# Substitutions in a minibinder against a GNAT acetyltransferase

The target is an acetyltransferase (GNAT) domain protein from Gammaproteobacteria.

Target sequence: MDKFKVVTYDKKYRVDFETLNRDWIERFFTMEEEDFNILKNPESYVINRNGEIFFALYEERVVGTAAMIAGSDGVYELAKMAVTKDFQRQGIGQMLLNQCIKFAKKKNAKEIFLITNNILKPALNLYASCGFVLNAGNDDERYQRGNTKMNLLLK

Starting binder sequence: LPPLTPEEREVIIAIMQRLAAKRGFTVRQEGDLAVFADKDGAYPKAVIDKPRSDEDVLEFLDFLENSPQF

Structure prediction before any mutation:
């Protein structure tokens, strides 16, 4: 773990942000409109709107990423979490999630939410371990591949 | 890559069903999509044409079980 670090967005990581997310989405699903908006335009959709994108580095190599997208009323969406296959199950997802929660607290956010699919049991377990809880119903239609909303109340 | 023929799609769905069942999932076809479910009623919608072999299906199942992505 001492060879891993988490850094914030810089233009030099823009391609990594897109590639890490596109690789699994295109391999198993289909890119949807929200994916194109965020992955092609991270500065205008995330950074310039009071959000942040974190990257996990292993000896200068980008091996994971996660985005915190600002919504209204002190709410952030955690989205575009991706960890390269060779580094999965080594705590990288947890490292990124911890940074996202820390960021939201620094911003005095009320809440973080995320959209996922409840068949992805390891992802659900990761989020639950940090205090995220299932929300009753999922009415978010931005992602055909998603069926579950989870929330973490900070205030 | 070109779309799978109807016969090839039937083979891929059968592979998905066989391999997924060992891990507790059922799979059904909805148009171009494979809909996965378990006892909790979860159903991710994946494009049938993306896996083209047993190995591809195993990689997808590993993704479902190991990945924090979404």
């Amino acid at each position: 773990m001492d060879k891993f670090k988490v850094v914030t967005y810089d233009k030099k990581y823009r391609v990594d942000f897109e590639t890490l997310n596109r690789d699994w989405i295109e391999r198993f699903f289909t890119m949807e409109e929200e994916d194109f908006n965020i992955l092609k335009n991270p500065e205008s959709y995330v950074i310039n709107r009071n959000g942040e994108i974190f990257f996990a580095l292993y000896e200068e190599r980008v091996v994971g990423t996660a985005a915190m997208i600002a919504g209204s009323d002190g709410v952030y969406e955690l989205a575009k979490m991706a960890v390269t296959k060779d580094f999965q199950r080594q705590g990288i997802g947890q490292m990124l999630l911890n940074q996202c929660i820390k960021f939201a607290k620094k911003k005095n956010a009320k809440e973080i939410f995320l959209i996922t699919n409840n068949i992805l049991k390891p992802a659900l377990n990761l989020y639950a371990s940090c205090g995220f809880v299932l929300n009753a119903g999922n009415d978010d239609e931005r992602y055909q591949r998603g069926n579950t909303k989870m929330n973490l109340l900070l205030k | 890559l070109p779309p799978l023929t109807p016969e090839e799609r039937e083979v891929i769905i059968a592979i998905m069903q066989r391999l997924a069942a060992k891990r507790g999932f059922t799979v059904r076809q909805e148009g171009d999509l494979a809909v996965f479910a378990d006892k909790d009623g979860a159903y991710p919608k994946a494009v049938i044409d993306k896996p083209r072999s047993d190995e591809d299906v195993l990689e997808f199942l590993d993704f479902l079980e190991n990945s924090p992505q979404f």

Every structure and binding outcome here is a computed prediction, not a measurement.

## Phenylalanine 36 to arginine

The binder's Phe36, in the second strand, only grazes target Ile119. What happens if it becomes arginine?

The substitution is predicted to impair binding severely, and no reliable complex emerges. Since the ring makes so little target contact, it may instead support the binder's own fold, a job that suits a charged side chain poorly.

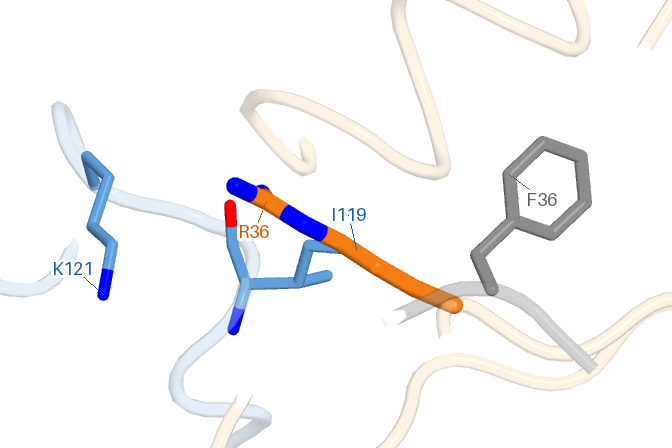
Phenylalanine 36 to arginine, overlaid on the earlier design's pose near target Ile119 and Lys121, with the old side chain gray, the new one orange and target residues blue. Dashes in these pictures mark polar contacts in a single prediction; only those that persist from model to model count as bonds in the text.

## Phenylalanine 36 to tryptophan, tyrosine 43 to arginine, lysine 50 to leucine, leucine 64 to valine

Binder Phe36 brushes target Ile119, and Tyr43 brushes Asn117, Asn118 and Asn147. Binder Lys50 hydrogen bonds to the target's Glu26 backbone and rests on Arg27, while Leu64 meets target Leu120. How does replacing all four work out?

The mutant comes out far behind in the prediction. It has no dependable binding arrangement, and no single substitution can be blamed.

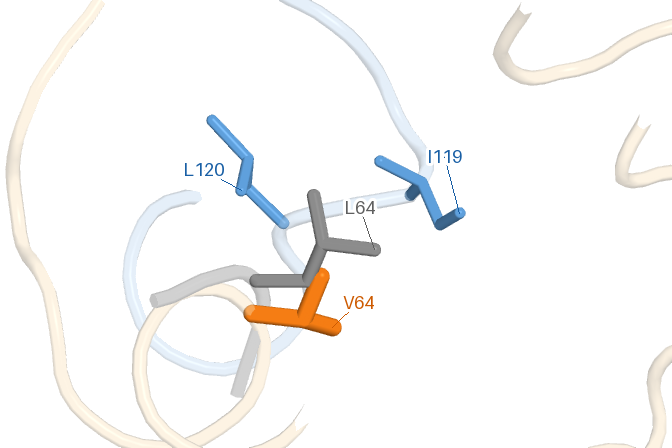
Leucine 64 to valine, with target Ile119 and Leu120.

## Leucine 64 to glutamate

Binder Leu64, in the second helix, lies against target Leu120. What does glutamate do here?

It is predicted to be very damaging, leaving the binder's placement uncertain. A likely reason is the cost of putting a charge against a hydrophobic surface.

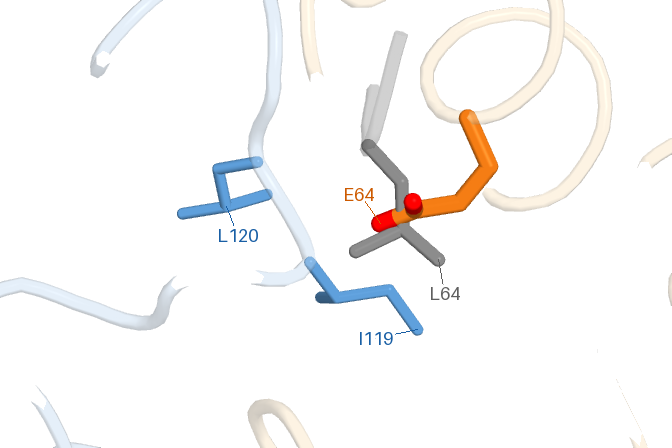
Leucine 64 to glutamate, overlaid on the earlier design's pose, with target Ile119 and Leu120.

## Phenylalanine 25 to tyrosine

Phe25, in a binder loop, leans on target Ile119. Does adding a hydroxyl matter?

Tyrosine is predicted to improve binding, and this mutant becomes the current lead. The ring stays on Ile119. Elsewhere, binder Pro68 and Gln69 gain contacts with target Gln88, while Pro44 leaves target Asn117 and Leu64 leaves target Leu120. The benefit may therefore come from a small shift in how the binder sits.

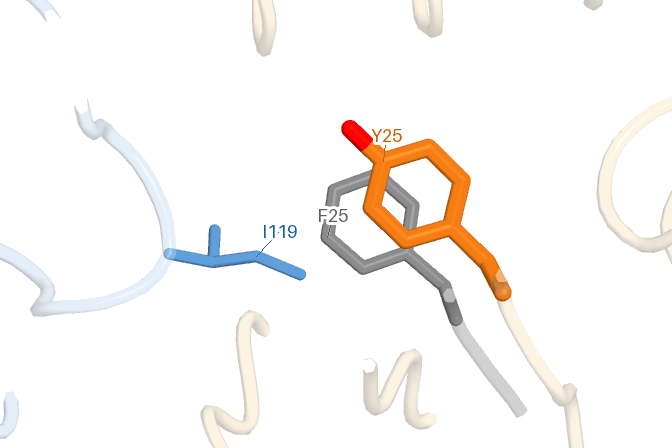
Phenylalanine 25 to tyrosine, with target Ile119.

## Alanine 42 to leucine, alanine 46 to tryptophan, glutamate 65 to isoleucine, asparagine 66 to tyrosine

In the binder's third strand, Ala42 sits on target Asn118 and Ile119, and Ala46 skims Phe28 and Phe29. In its second helix, Glu65 grazes target Arg89 and Pro122, and Asn66 rests on Arg89. How do more hydrophobic side chains fare?

Together they are predicted to impair binding greatly, with no credible complex. Crowding where the alanines were is one possible cause.

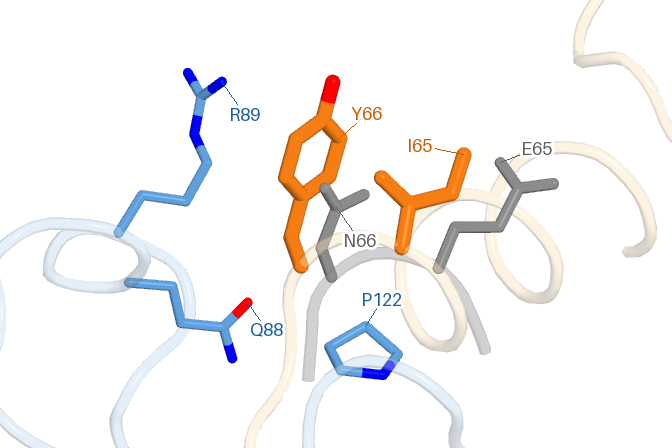
Asparagine 66 to tyrosine and glutamate 65 to isoleucine, with target Gln88, Arg89 and Pro122.

## Serine 67 to glycine

Ser67, in the binder's tail, lightly touches target Gln88, Pro122 and Ala123. What follows from removing its side chain?

The mutant falls far behind in the prediction and cannot be placed reliably. Such light contacts do not explain this, but glycine may make the tail too flexible.

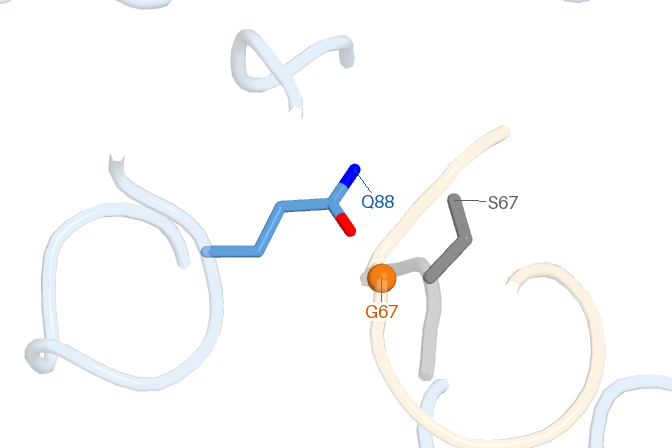
Serine 67 to glycine, with target Gln88.

## Proline 44 to isoleucine

Binder Pro44, in the third strand, contacts target Ile119. How does isoleucine compare?

It is predicted to improve binding greatly and joins Tyr25 in the current lead. Ile44 reaches target Phe29 and Asn117 as well as Ile119, and binder Asp38 now meets Ile119 too. Some contacts disappear, including the salt bridge from binder Asp40 to target Lys121. Isoleucine probably bridges two hydrophobic patches, and its branched shape suits a strand better than proline does.

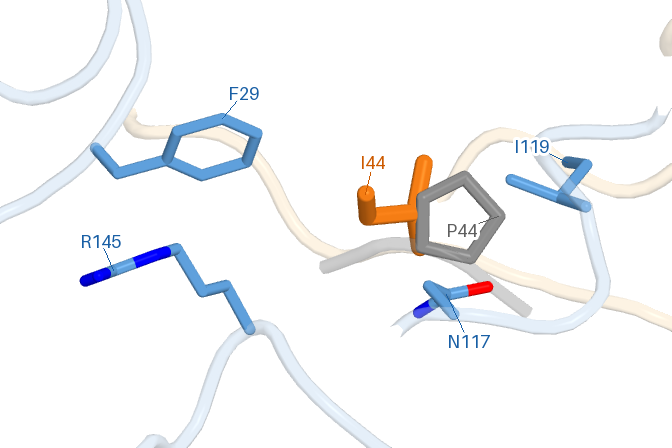
Proline 44 to isoleucine, with target Phe29, Asn117, Ile119 and Arg145.

## Alanine 42 to glycine, proline 51 to phenylalanine, phenylalanine 63 to methionine, proline 68 to valine

Binder Ala42 touches target Asn118 and Ile119, while the loop residue Pro51 has no lasting partner. Phe63 meets target Trp24, Phe28 and Phe29, and Pro68 touches target Val83 and hydrogen bonds through its backbone to Tyr127. What is the combined effect?

The set is predicted to be advantageous, and all four substitutions enter the current lead. Phe51 gains target Phe28, Met63 keeps both phenylalanines, and Val68 settles on target Pro122, Ala123 and Leu126. Gly42 makes little contact, but the binder backbone on either side now hydrogen bonds to target Asn118. Added hydrophobic contact and a closer strand may both help, though their shares cannot be separated.

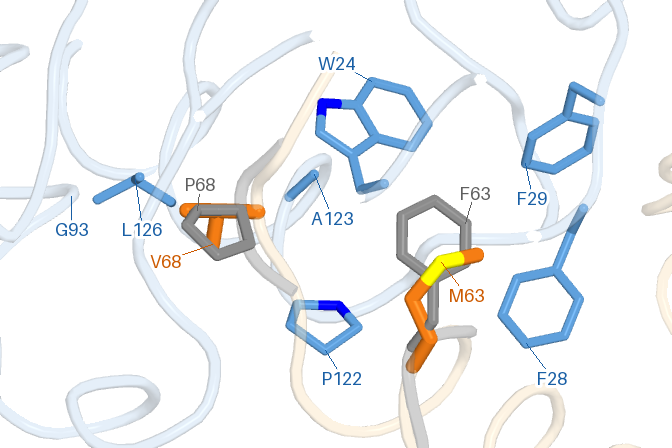
Proline 68 to valine and phenylalanine 63 to methionine, with target Trp24, Phe28, Phe29, Pro122, Ala123 and Leu126.

## Isoleucine 44 to leucine, lysine 50 to histidine, glutamate 59 to methionine, asparagine 66 to aspartate

Binder Ile44 contacts target Phe29, Asn117 and Ile119, and Lys50 engages target Glu26 through Phe28. Glu59 pairs with target Arg27 and touches Phe28, while Asn66 rests on target Arg89. Where do these substitutions leave the design?

It comes out behind in the prediction. Leu44 adds target Arg145 and Asp66 forms a salt bridge with Arg89, but His50 keeps only Glu26. Target Arg27 also loses its salt bridges to binder positions 56 and 59, which may outweigh the gains.

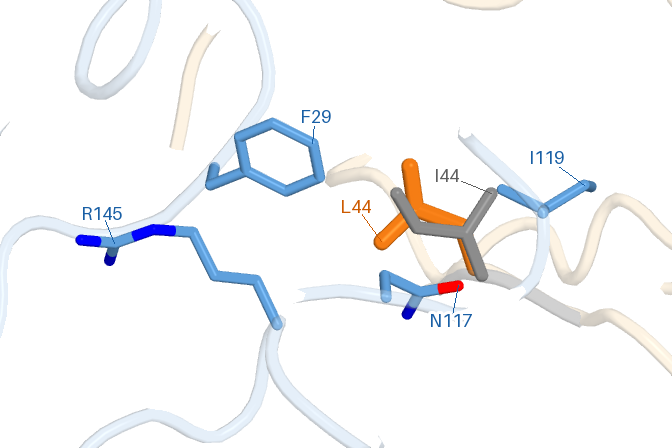
Isoleucine 44 to leucine, with target Phe29, Asn117, Ile119 and Arg145.

## Leucine 1 to methionine

The binder's first residue has no consistent target contact. Does methionine make a difference?

Predicted binding is essentially unchanged, and the current lead stays. Met1 finds no partner either, which probably explains the result.

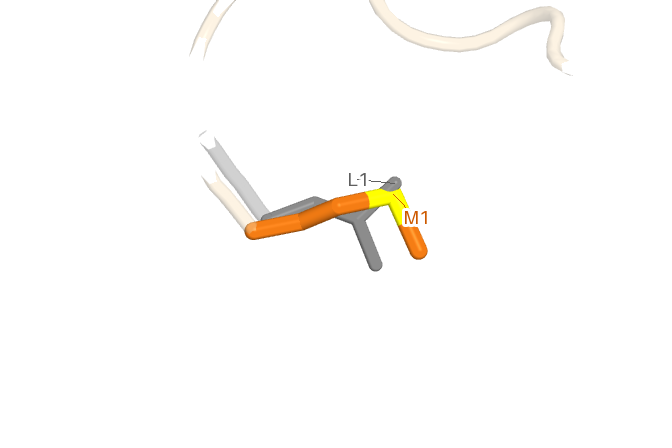
Leucine 1 to methionine, with no target residue close enough to draw.

## Alanine 37 to isoleucine

Binder Ala37, in the second strand, just reaches target Ile119. What does extra bulk do?

It is predicted to be tolerated but is not kept. Ile37 still only grazes Ile119, apparently adding little useful surface, and binder Gly41 loses its hydrogen bond to target Asn118.

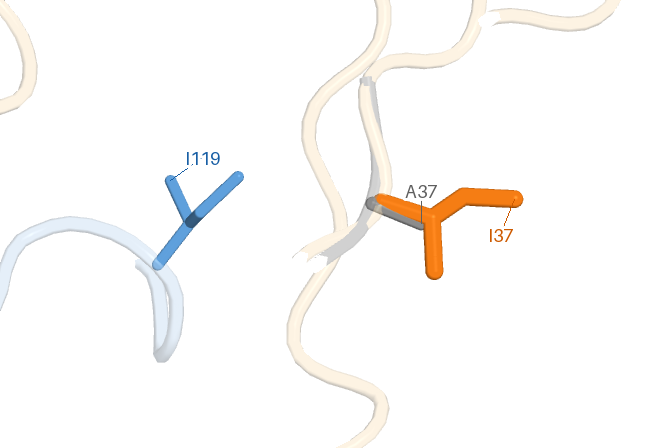
Alanine 37 to isoleucine, with target Ile119.

## Aspartate 40 to asparagine

Asp40, in a binder loop, now makes only glancing contact with target Lys121. What if its charge is removed?

The mutant is about level in the prediction and is set aside. Asn40 has no persistent contact, suggesting that the aspartate contributes little.

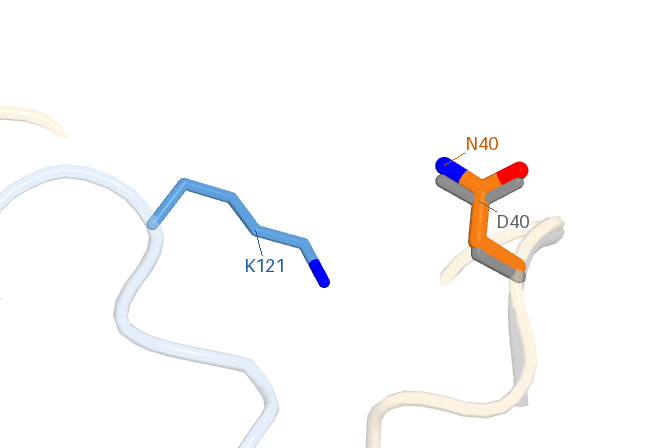
Aspartate 40 to asparagine, with target Lys121.

## Phenylalanine 60 to tyrosine

Phe60, in the binder's second helix, presses against target Phe28 and Phe29. How is a hydroxyl received here?

It is predicted to impair binding. Tyr60 keeps both partners, but binder Leu64 loses contact with target Ile119. The polar group may fit poorly in this hydrophobic cluster.

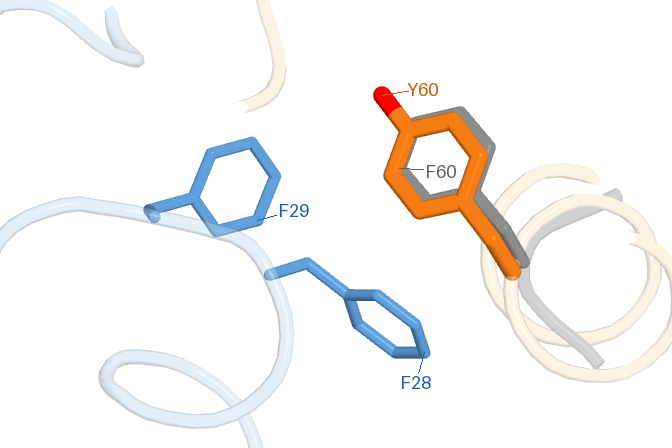
Phenylalanine 60 to tyrosine, with target Phe28 and Phe29.

## Phenylalanine 51 to glutamine

Binder Phe51 lies on target Phe28. What happens with glutamine in its place?

This mutant comes out behind in the prediction, even though Gln51 still touches Phe28 and binder Ala46 and Lys50 gain contacts with target Phe29. An aromatic ring probably complements Phe28 better than a polar amide does.

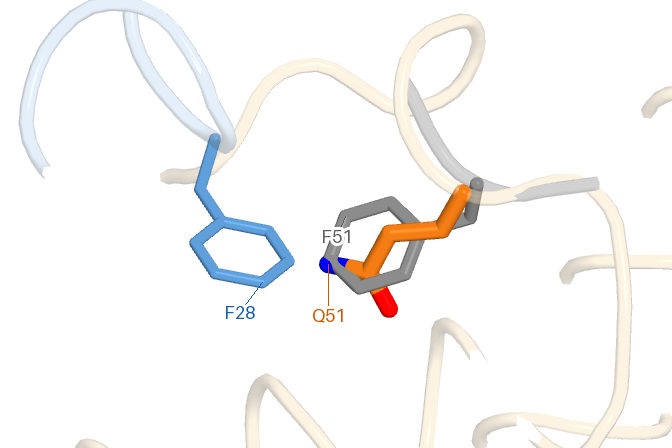
Phenylalanine 51 to glutamine, with target Phe28.

## Glutamine 69 to phenylalanine

Gln69, in the binder's tail, contacts target Trp24 and Ala82 and hydrogen bonds to the Val83 backbone. How does a ring compare?

The substitution is predicted to be tolerated, without displacing the current lead. Phe69 touches all three residues, while binder Ser67 bonds to target Gln88 and Val68 reaches target Met81. These gains plausibly offset the lost hydrogen bond.

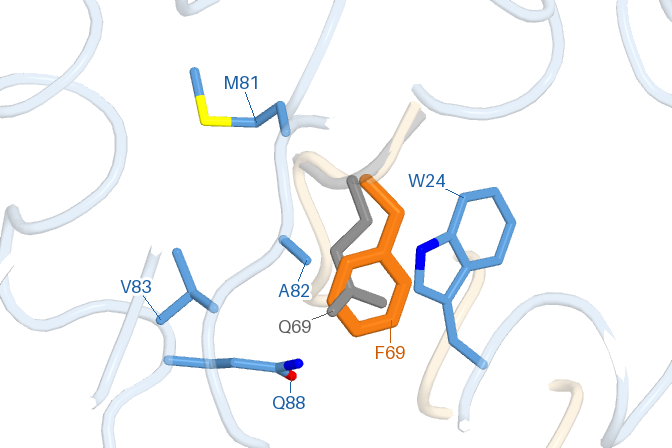
Glutamine 69 to phenylalanine, with target Trp24, Met81, Ala82, Val83 and Gln88.

## Aspartate 40 to glutamate

Binder Asp40 scarcely reaches target Lys121. What does a longer acid do?

Predicted binding stays about the same, so Asp40 remains. Glu40 does form a salt bridge with Lys121, but such pairs can be worth little where water competes for both charges.

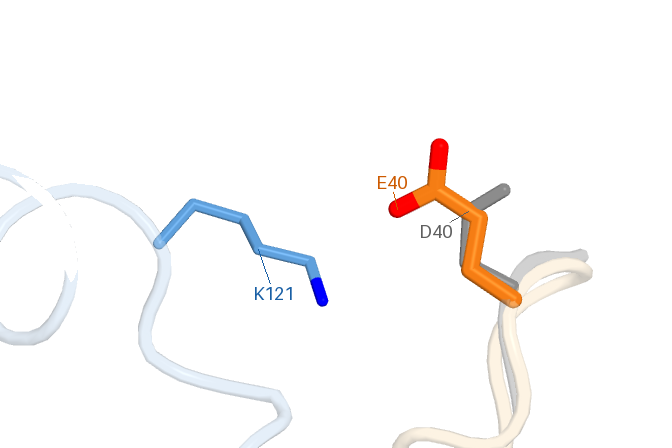
Aspartate 40 to glutamate, with target Lys121.

## Glycine 42 to aspartate, lysine 50 to glutamine, phenylalanine 51 to tryptophan, glutamine 69 to phenylalanine

Binder Gly42 skims target Asn118 and Ile119, Lys50 holds target Glu26 through Phe28, Phe51 meets Phe28, and Gln69 contacts target Trp24, Ala82 and Val83. How does this combination fare?

It is predicted to be damaging. Asp42 bonds with target Asn118 and Lys121, Trp51 bonds to the target's Arg27 backbone, and Phe69 keeps the same partners. However, Gln50 loses steady contact, and binder Gly41 and Tyr43 lose backbone hydrogen bonds. Because Phe69 alone is tolerated, the cost probably lies among the other three.

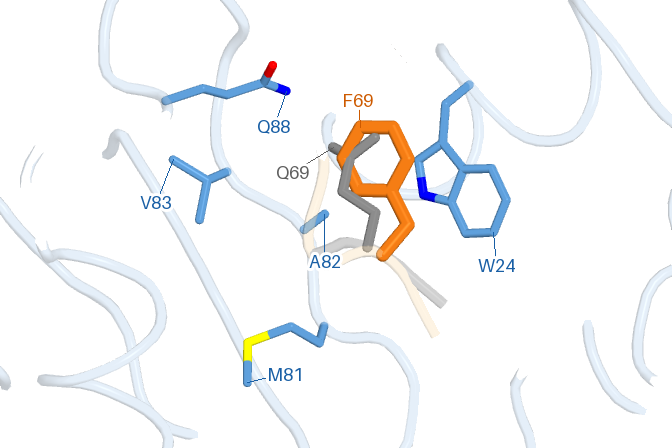
Glutamine 69 to phenylalanine, with target Trp24, Met81, Ala82, Val83 and Gln88.

## Tyrosine 43 to leucine, alanine 46 to isoleucine, leucine 64 to valine, glutamate 65 to arginine

Binder Tyr43 bonds through its backbone to target Asn117, Asn118 and Asn147, and also rests on Asn147. Ala46 grazes target Phe28 and Phe29, Leu64 touches target Ile119, and the Glu65 backbone bonds to target Arg89. What comes of changing them together?

The set is predicted to impair binding. Leu43 keeps only the backbone bonds, Ile46 meets Phe29, Val64 adds target Leu120, and Arg65 loses the bond to Arg89. Binder Phe60 also leaves Phe29. Crowding there or repulsion between the arginines could contribute, but neither is tested alone.

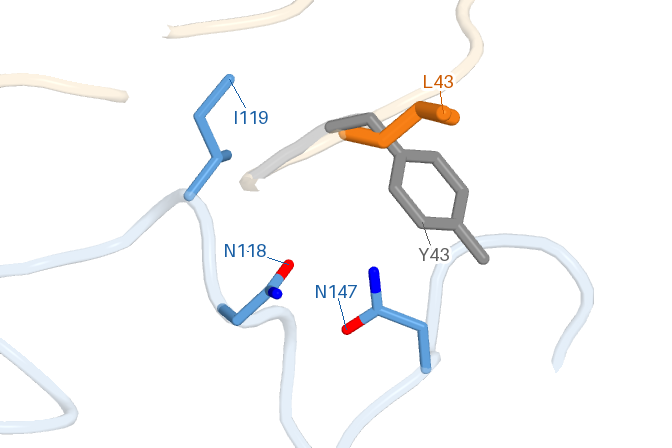
Tyrosine 43 to leucine, with target Asn118, Ile119 and Asn147.

## The resulting design and what the target wants

The best design comes out far ahead of the start in the prediction. It carries Tyr25, Gly42, Ile44, Phe51, Met63 and Val68.

Final sequence: LPPLTPEEREVIIAIMQRLAAKRGYTVRQEGDLAVFADKDGGYIKAVIDKFRSDEDVLEFLDMLENSVQF

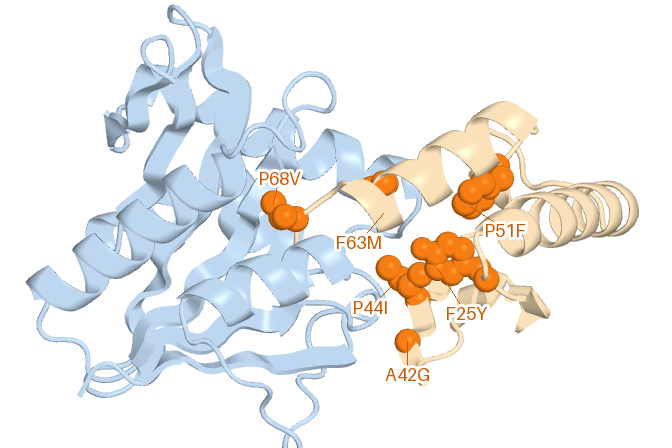
The whole final complex, with the target pale blue, the binder pale orange and side chains that differ from the start as orange spheres.

The predictions favor hydrophobic cover for target Phe28, Phe29 and Ile119. On the binder, that means isoleucine at 44, phenylalanine at 51 and 60, tyrosine at 25 and a nonpolar residue at 64. Gly42, Met63 and Val68 are supported only as part of a group. In the binder's tail, position 69 accepts glutamine or phenylalanine, and Phe70, never varied, nestles among target residues including Trp24, Ile115 and Tyr143.

The favored designs also keep backbone hydrogen bonds to target Asn118, and binder Lys50, Asp56 and Glu59 around target Arg27, though this evidence comes from combined substitutions. The changes tried at binder positions 1, 37 and 40 matter little. The predictions argue against arginine at 36, glutamate at 64, glycine at 67, glutamine at 51 and tyrosine at 60.